User: What are the two sequences?

Reply: The target is an Hpt domain-containing protein from Gammaproteobacteria: MTELSPRAQVLQAQLLRRYLDSIPEKLTQLADAWAVVQASAWSADSLARLKTPVHRLAGSAGSYGLEEVGLAARTLDASLKVSGPTPEQQDEIEQQLETLLCALAVAQKKT

The starting binder is a nanobody: EVQLVESGGGVVQPGGSLRLSCVASRIGVILVNVAWYRQTPGNQRDWLATISFSGRTKYADSVKGRFTVSRDNAKNTVYLQMNSLRPEDTALYYCRDEVLGYWGQGTLVTVSS

Modelled complex:
Amino acid sequence: MTELSPRAQVLQAQLLRRYLDSIPEKLTQLADAWAVVQASAWSADSLARLKTPVHRLAGSAGSYGLEEVGLAARTLDASLKVSGPTPEQQDEIEQQLETLLCALAVAQKKT
Amino acid sequence: EVQLVESGGGVVQPGGSLRLSCVASRIGVILVNVAWYRQTPGNQRDWLATISFSGRTKYADSVKGRFTVSRDNAKNTVYLQMNSLRPEDTALYYCRDEVLGYWGQGTLVTVSS
């Protein structure tokens, strides 16, 4: 990786700051989507609503150096491809969501 | 600065009940894994109960069957229901964010006849 110009370094820092500043909204969005999964007894619509923000995190977090967030999001994103998860799959999804939420909370604290 | 905020403490008679609440002081701080502790003067904080984001719970033997930890994720709130209170339950009660290590200021529970 070549060294960035001073102007490019400023722009990169601004983009990273905006991403980090959005973590509270991302956490709220995930928590709200999860509440609907629980309330609907794992309906297909609720899982699709949860998958959207998870998929976005899986695609974006690594490019901002948030490797733990990126890994957790990709793991959960893969698990959310299954429609009608079994109880065992539901347990896995719950654990993976907790891991993602923890990773986001840790990233938020670093800001 | 982020803090947790406990509420619901007060004075009750033996055998009474109280429900404590725990919230984050800042919007956007999501309570993931939360635990309740209590402290009497001159002693270390004693762990009482833990609840995970999905609702899995653990309890110390001293409170099992009398205290129940619960959560409402839509409200980002964790609760401690305390039943059959005894004078030895008199303490300052704290919640703690078990991921980030944040503590609250505590809420005082006094059980006296």

Numbering runs sequentially along each chain, without an antibody scheme. All structures are modelled, and every effect on binding comes from computation rather than measurement.

User: Where does the nanobody sit?

Reply: Against target helices, with a hydrophobic patch including Leu27, Ala31, Trp34, Leu97 and Leu101 beside acidic Glu94 and Glu98. The binder's CDR1 reaches Leu27, Leu101 and Gln108, CDR2 spans the patch and the glutamates, and CDR3 meets Cys102, Ala105, Val106 and Lys109. Each trial alters the running best, initially this starting design.

User: What happens with the binder's Tyr102 to Arg?

Reply: It underperforms the starting design in silico. This CDR3 tyrosine only grazes target Lys109, and arginine finds no lasting partner. Elsewhere, binder Ser52 and the Ser54 backbone lose hydrogen bonds to target Glu98, and binder Leu100 leaves Val106. A positive charge near lysine may unsettle the fit.

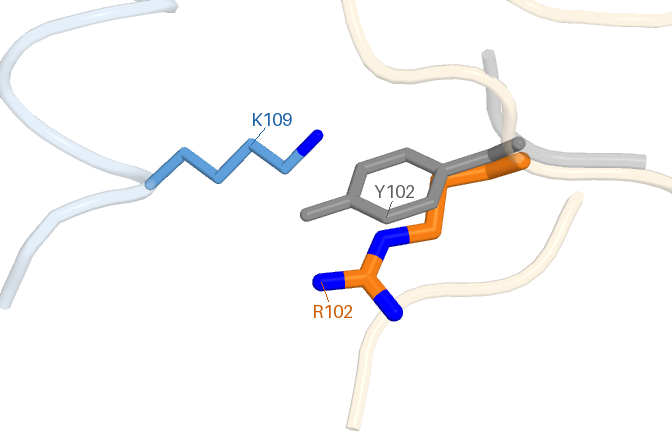
Tyr102 to Arg near target Lys109, with the old side chain gray, the new one orange and target residues blue. Each close-up shows one of several predicted models, with close polar atoms joined by dashes; some don't hold up in repeat predictions, and the text doesn't count them.

User: And Arg56 to Ile, in CDR2?

Reply: It is predicted to destabilize the complex severely, leaving no reliable docked arrangement. Arginine only brushes target Glu94 and Gln95, so direct contacts explain little. Its charge may complement this acidic region in a way isoleucine cannot.

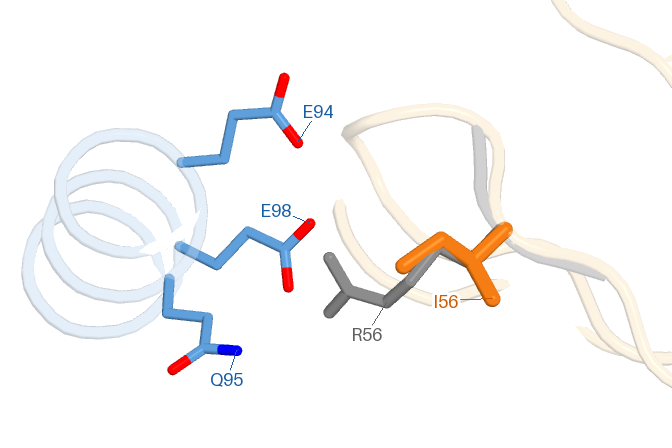
Arg56 to Ile, laid onto the earlier pose, with target Glu94, Gln95 and Glu98.

User: What about Gly28 to Arg together with Phe53 to Gly?

Reply: The pair is expected to reduce affinity sharply, and the binder's placement becomes uncertain. In CDR1, Gly28 hydrogen-bonds through its backbone to target Gln108. In CDR2, Phe53 lies against target Ala31, Trp34, Leu97, Glu98 and Leu101. Deleting that ring plausibly empties the hydrophobic patch, though the two replacements cannot be separated here.

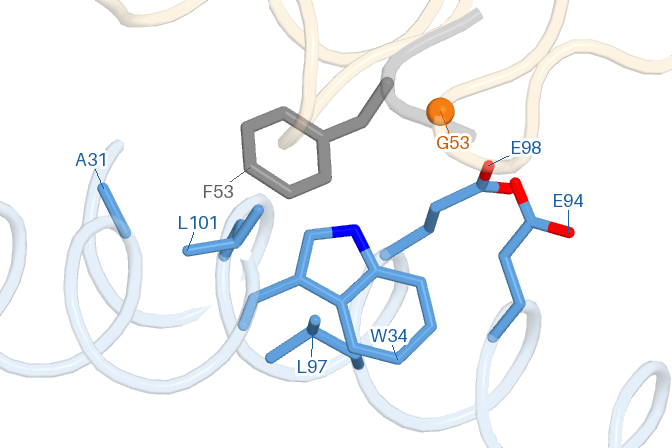
Phe53 to Gly with target Ala31, Trp34, Glu94, Leu97, Glu98 and Leu101.

User: How does Ile30 to Leu fare?

Reply: It outperforms the starting design in silico and becomes the running best. Isoleucine at this CDR1 position touches target Leu27, while leucine reaches Leu101 as well. The two are the same size, but leucine branches farther from the backbone, which probably lets it bridge these hydrophobic residues.

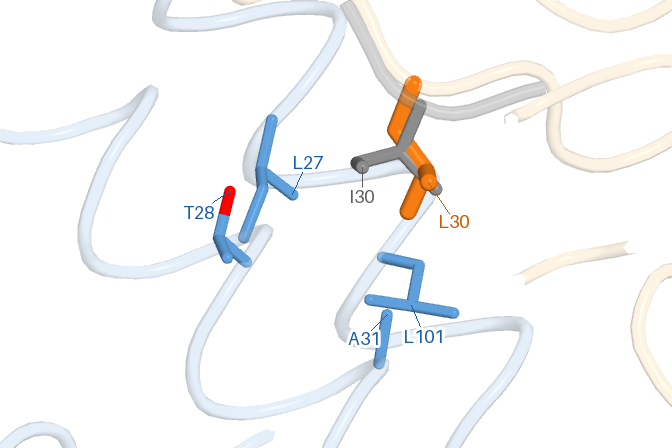
Ile30 to Leu with target Leu27, Thr28, Ala31 and Leu101.

User: What do Ser54 to Arg and Arg56 to His do together?

Reply: They underperform badly in silico, with no dependable binding geometry. In the running best, Ser54 of CDR2 rests on target Glu94 and hydrogen-bonds to Gln38 and Glu98, while Arg56 now forms salt bridges with Glu94 and Glu98. Arginine may crowd position 54, and mostly neutral histidine is a poor substitute in a salt bridge. Either could be responsible.

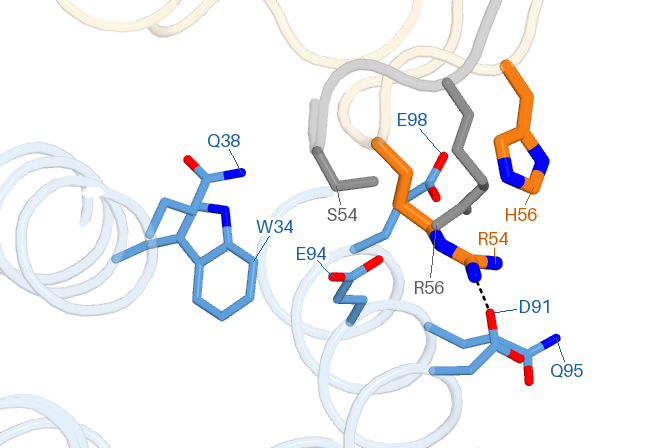
Ser54 to Arg and Arg56 to His with target Trp34, Gln38, Asp91, Glu94, Gln95 and Glu98.

User: And Ser52 to Lys with Phe53 to Trp?

Reply: This CDR2 pair is expected to reduce affinity. Lysine trades serine's hydrogen bond to target Glu98 for a salt bridge, and binder Asn33 gains a hydrogen bond there, but Ser54 loses its own. Tryptophan keeps Ala31 and Leu101 while giving up Trp34, Leu97 and Glu98. The larger ring seems to fit less well, though lysine may share the blame.

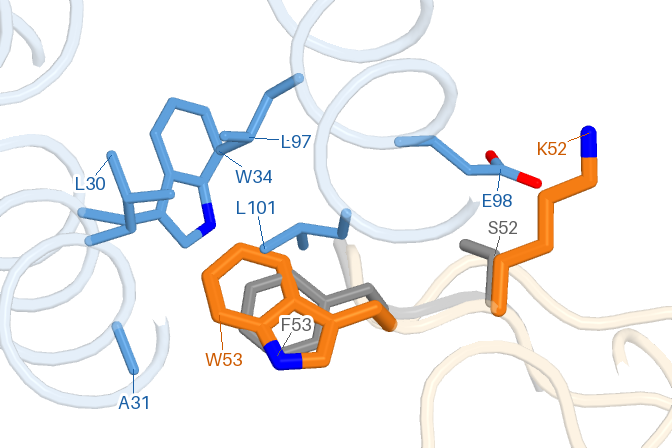
Phe53 to Trp and Ser52 to Lys with target Leu30, Ala31, Trp34, Leu97, Glu98 and Leu101.

User: What comes of Val99 to Leu, in CDR3?

Reply: The complex is predicted to be strongly destabilized. Valine sits against target Cys102, and leucine keeps that contact and adds Val106, so the contacts do not explain the loss. Perhaps the loop needs a compact side chain branched close to the backbone.

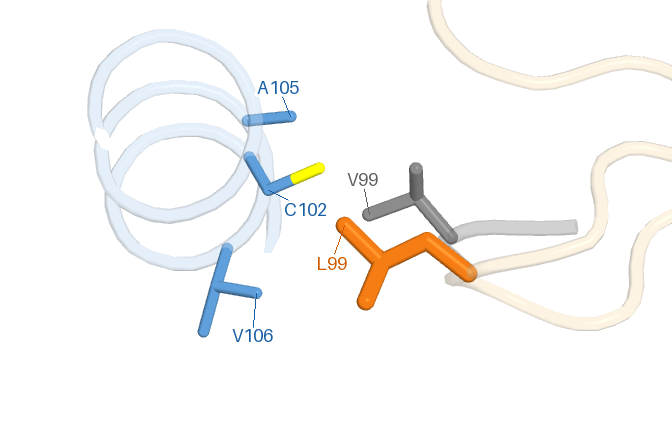
Val99 to Leu with target Cys102, Ala105 and Val106.

User: And its neighbor, Leu100 to Thr?

Reply: Expected affinity is essentially unchanged, so leucine stays. Leucine covers target Ala105 and Val106. Threonine keeps Ala105 and swaps Val106 for Lys109, including a backbone hydrogen bond. Meanwhile, binder Phe53 loses Leu97 and Ser54 loses its bond to Gln38. The gains and losses apparently cancel.

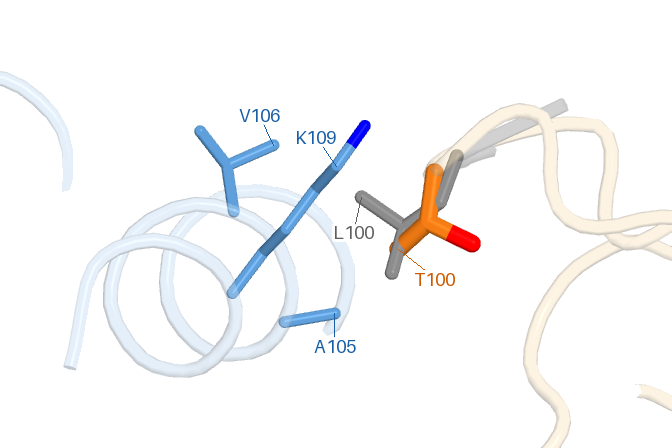
Leu100 to Thr with target Ala105, Val106 and Lys109.

User: What about Val32 to Ile plus Asn33 to His, in CDR1?

Reply: Together they are predicted to stabilize the complex, and both enter the running best. Valine touches target Leu101, whereas the longer isoleucine also reaches Glu98 and Cys102. Histidine hydrogen-bonds to Glu98, which asparagine hardly meets, while binder Ser52 and Ser54 lose their bonds to it. Fuller packing and the new bond may both help, but neither is isolated.

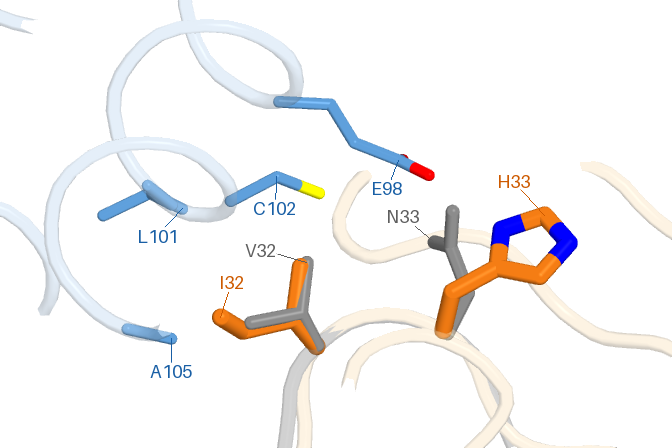
Val32 to Ile and Asn33 to His with target Glu98, Leu101, Cys102 and Ala105.

User: How does Tyr102 to Arg behave in this background?

Reply: It again underperforms in silico. Tyrosine makes only glancing contact with target Lys109, and arginine now places its positive charge close to that lysine. Repulsion is a reasonable reading of both trials.

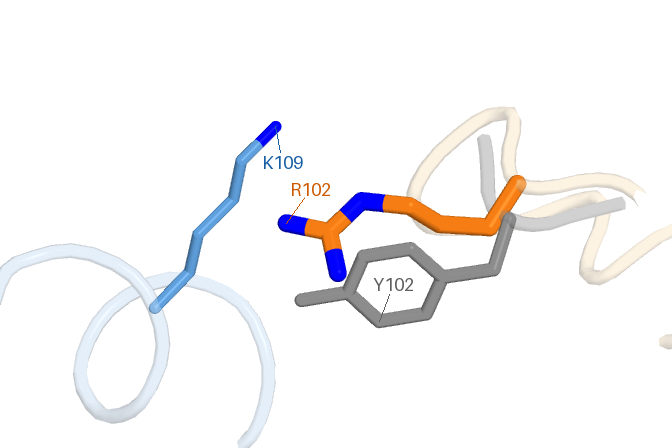
Tyr102 to Arg beside target Lys109.

User: What is the effect of Ile32 to Lys?

Reply: A large reduction in affinity is expected, and the model cannot settle on a placement. Isoleucine nestles against target Glu98, Leu101 and Cys102. Despite the nearby glutamate, lysine probably pays heavily for bringing a charge into largely nonpolar packing.

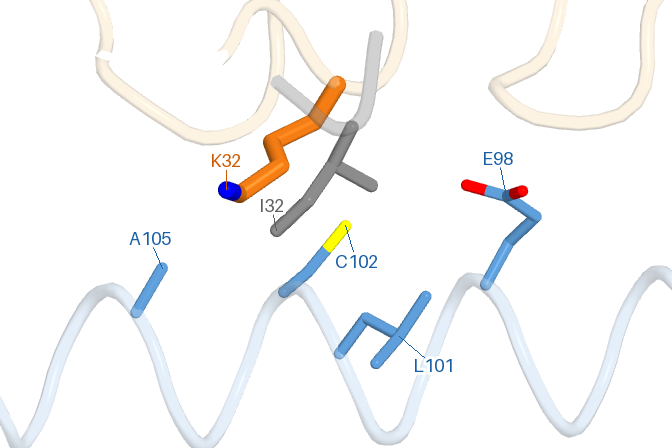
Ile32 to Lys with target Glu98, Leu101, Cys102 and Ala105.

User: And His33 to Tyr?

Reply: It performs about equally in silico, so histidine remains. Tyrosine preserves the hydrogen bond to target Glu98 and leans on Glu98 and Cys102. Binder Ser52, Phe53 and Ser54 regain contacts with Glu98, but Ile32 loses its own and Ser54 releases Gln38. Either polar ring seems adequate, with contacts reshuffled for no net benefit.

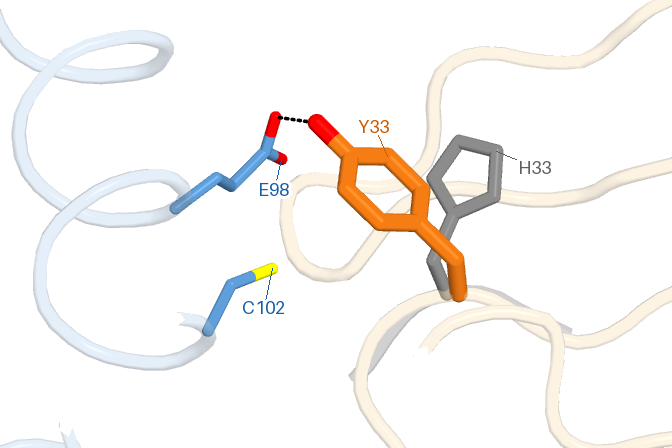
His33 to Tyr with target Glu98 and Cys102.

User: What follows from Gly28 to Asp with Ile32 to Tyr?

Reply: The combination is predicted to destabilize the complex greatly, and no trustworthy pose emerges. Aspartate may disturb the backbone shape that lets Gly28 bond to target Gln108. Tyrosine may be too bulky for isoleucine's place against Glu98, Leu101 and Cys102. Their shares are unknown.

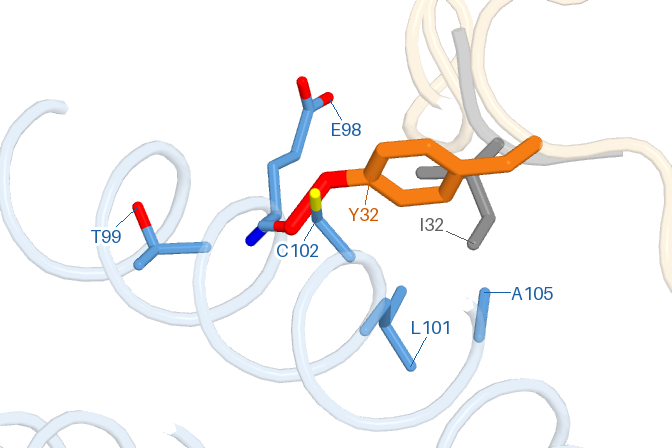
Ile32 to Tyr with target Glu98, Thr99, Leu101, Cys102 and Ala105.

User: How about Leu30 to Val?

Reply: Affinity is expected to fall. Valine retains target Leu27 but loses Leu101, resembling the original isoleucine. All three side chains tried here support the inference that reaching both target leucines matters.

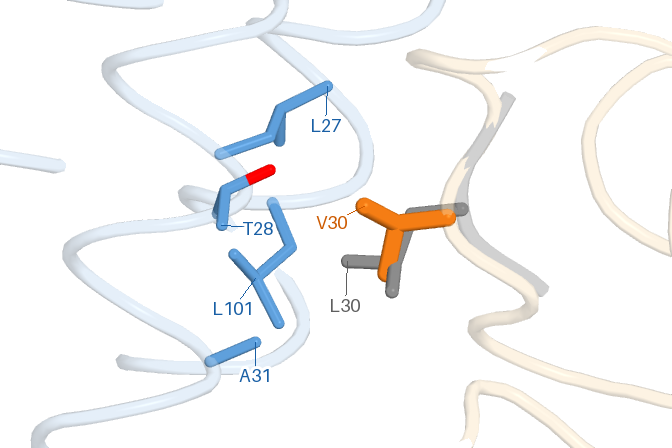
Leu30 to Val with target Leu27, Thr28, Ala31 and Leu101.

User: What does Ser54 to Val do?

Reply: It is expected to enhance affinity and joins the running best. Serine touches target Trp34 and Glu94, with a backbone hydrogen bond to Gln38. Valine keeps that packing, extends it to Glu98 and bonds its backbone to Glu98 instead. Binder Ser52 and Phe53 regain contacts with Glu98, while Ile32's packing and His33's hydrogen bond there are lost. A small nonpolar group probably suits the tryptophan and the glutamates' carbon stems.

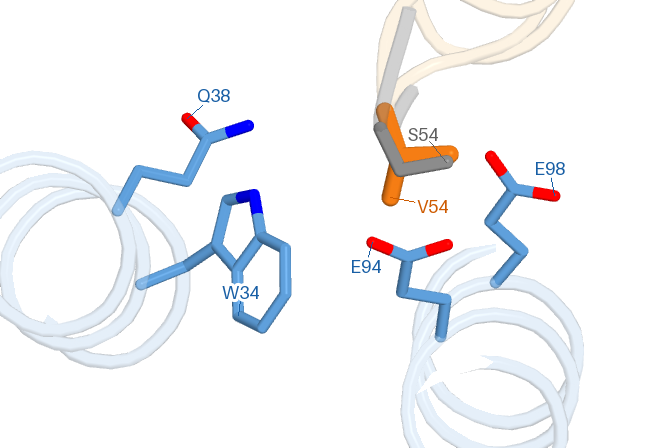
Ser54 to Val with target Trp34, Gln38, Glu94 and Glu98.

User: And Arg56 to Ser?

Reply: This replacement is predicted to destabilize the complex. Arginine here lies along target Glu94 and forms salt bridges with Asp91 and Glu94, whereas short, neutral serine holds no persistent contact. Together with the isoleucine result, this suggests the position benefits from a long, positive side chain.

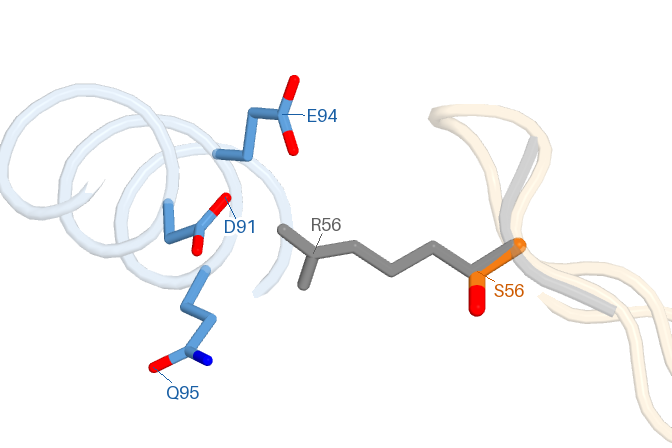
Arg56 to Ser with target Asp91, Glu94 and Gln95.

User: What happens with Val99 to Thr?

Reply: Predicted stability is about the same, and valine is kept. Both residues rest on target Cys102. Threonine shares valine's size and branching, so, given the leucine result, shape seems to matter more here than hydrophobicity.

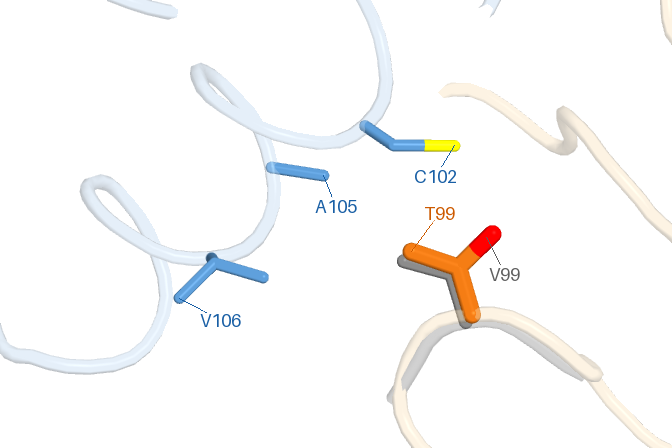
Val99 to Thr with target Cys102, Ala105 and Val106.

User: And Phe53 to Val?

Reply: It underperforms by a wide margin in silico. Phenylalanine spans target Ala31, Trp34, Leu97, Glu98 and Leu101, and its backbone bonds to Glu98. Valine retains only Leu101, and binder His33's packing and Val54's backbone bond to Glu98 disappear too. This single replacement suggests that the ring both fills the patch and positions its neighbors.

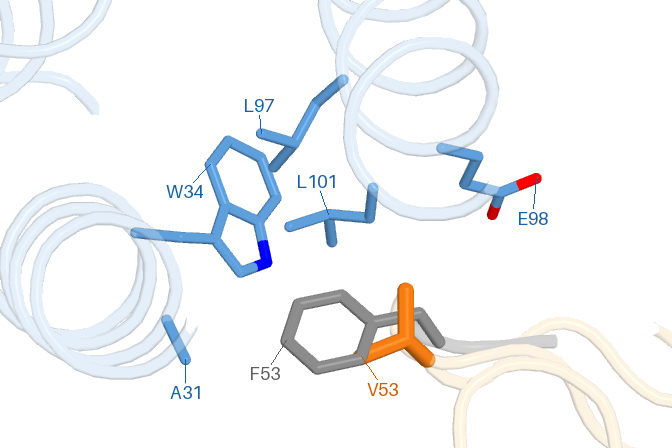
Phe53 to Val with target Ala31, Trp34, Leu97, Glu98 and Leu101.

User: Which design is best overall?

Reply: The one carrying Ile30 to Leu, Val32 to Ile, Asn33 to His and Ser54 to Val. It far outperforms the start in silico, with a confidently modelled interface: EVQLVESGGGVVQPGGSLRLSCVASRIGVLLIHVAWYRQTPGNQRDWLATISFVGRTKYADSVKGRFTVSRDNAKNTVYLQMNSLRPEDTALYYCRDEVLGYWGQGTLVTVSS

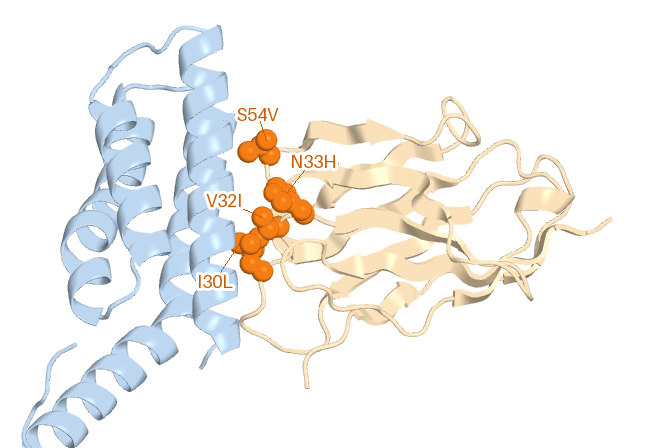
The final complex, with the target pale blue, the binder pale orange and side chains that differ from the start as orange spheres.

User: What does this target want from a binder?

Reply: The predictions favor a well-fitted hydrophobic core. Binder Phe53 covers the patch around target Trp34 and Leu101, Leu30 bridges Leu27 and Leu101, Ile32 meets Leu101 and Cys102, and Val54 sits against Trp34 and the glutamates. Around this core, they favor Arg56 facing target Asp91 and Glu94, and Ser52 and the CDR2 backbone hydrogen-bonding to Glu98. Binder position 33 accepts histidine or tyrosine, position 99 compact valine or threonine, and position 100 leucine or threonine.

They disfavor shrinking binder residue 30 or 53, lysine at 32, leucine at 99, removing Arg56, and arginine at 102 near target Lys109. Keeping Gly28 and avoiding tryptophan at 53 or bulky residues at 32 and 54 looks prudent, though that evidence comes only from paired replacements.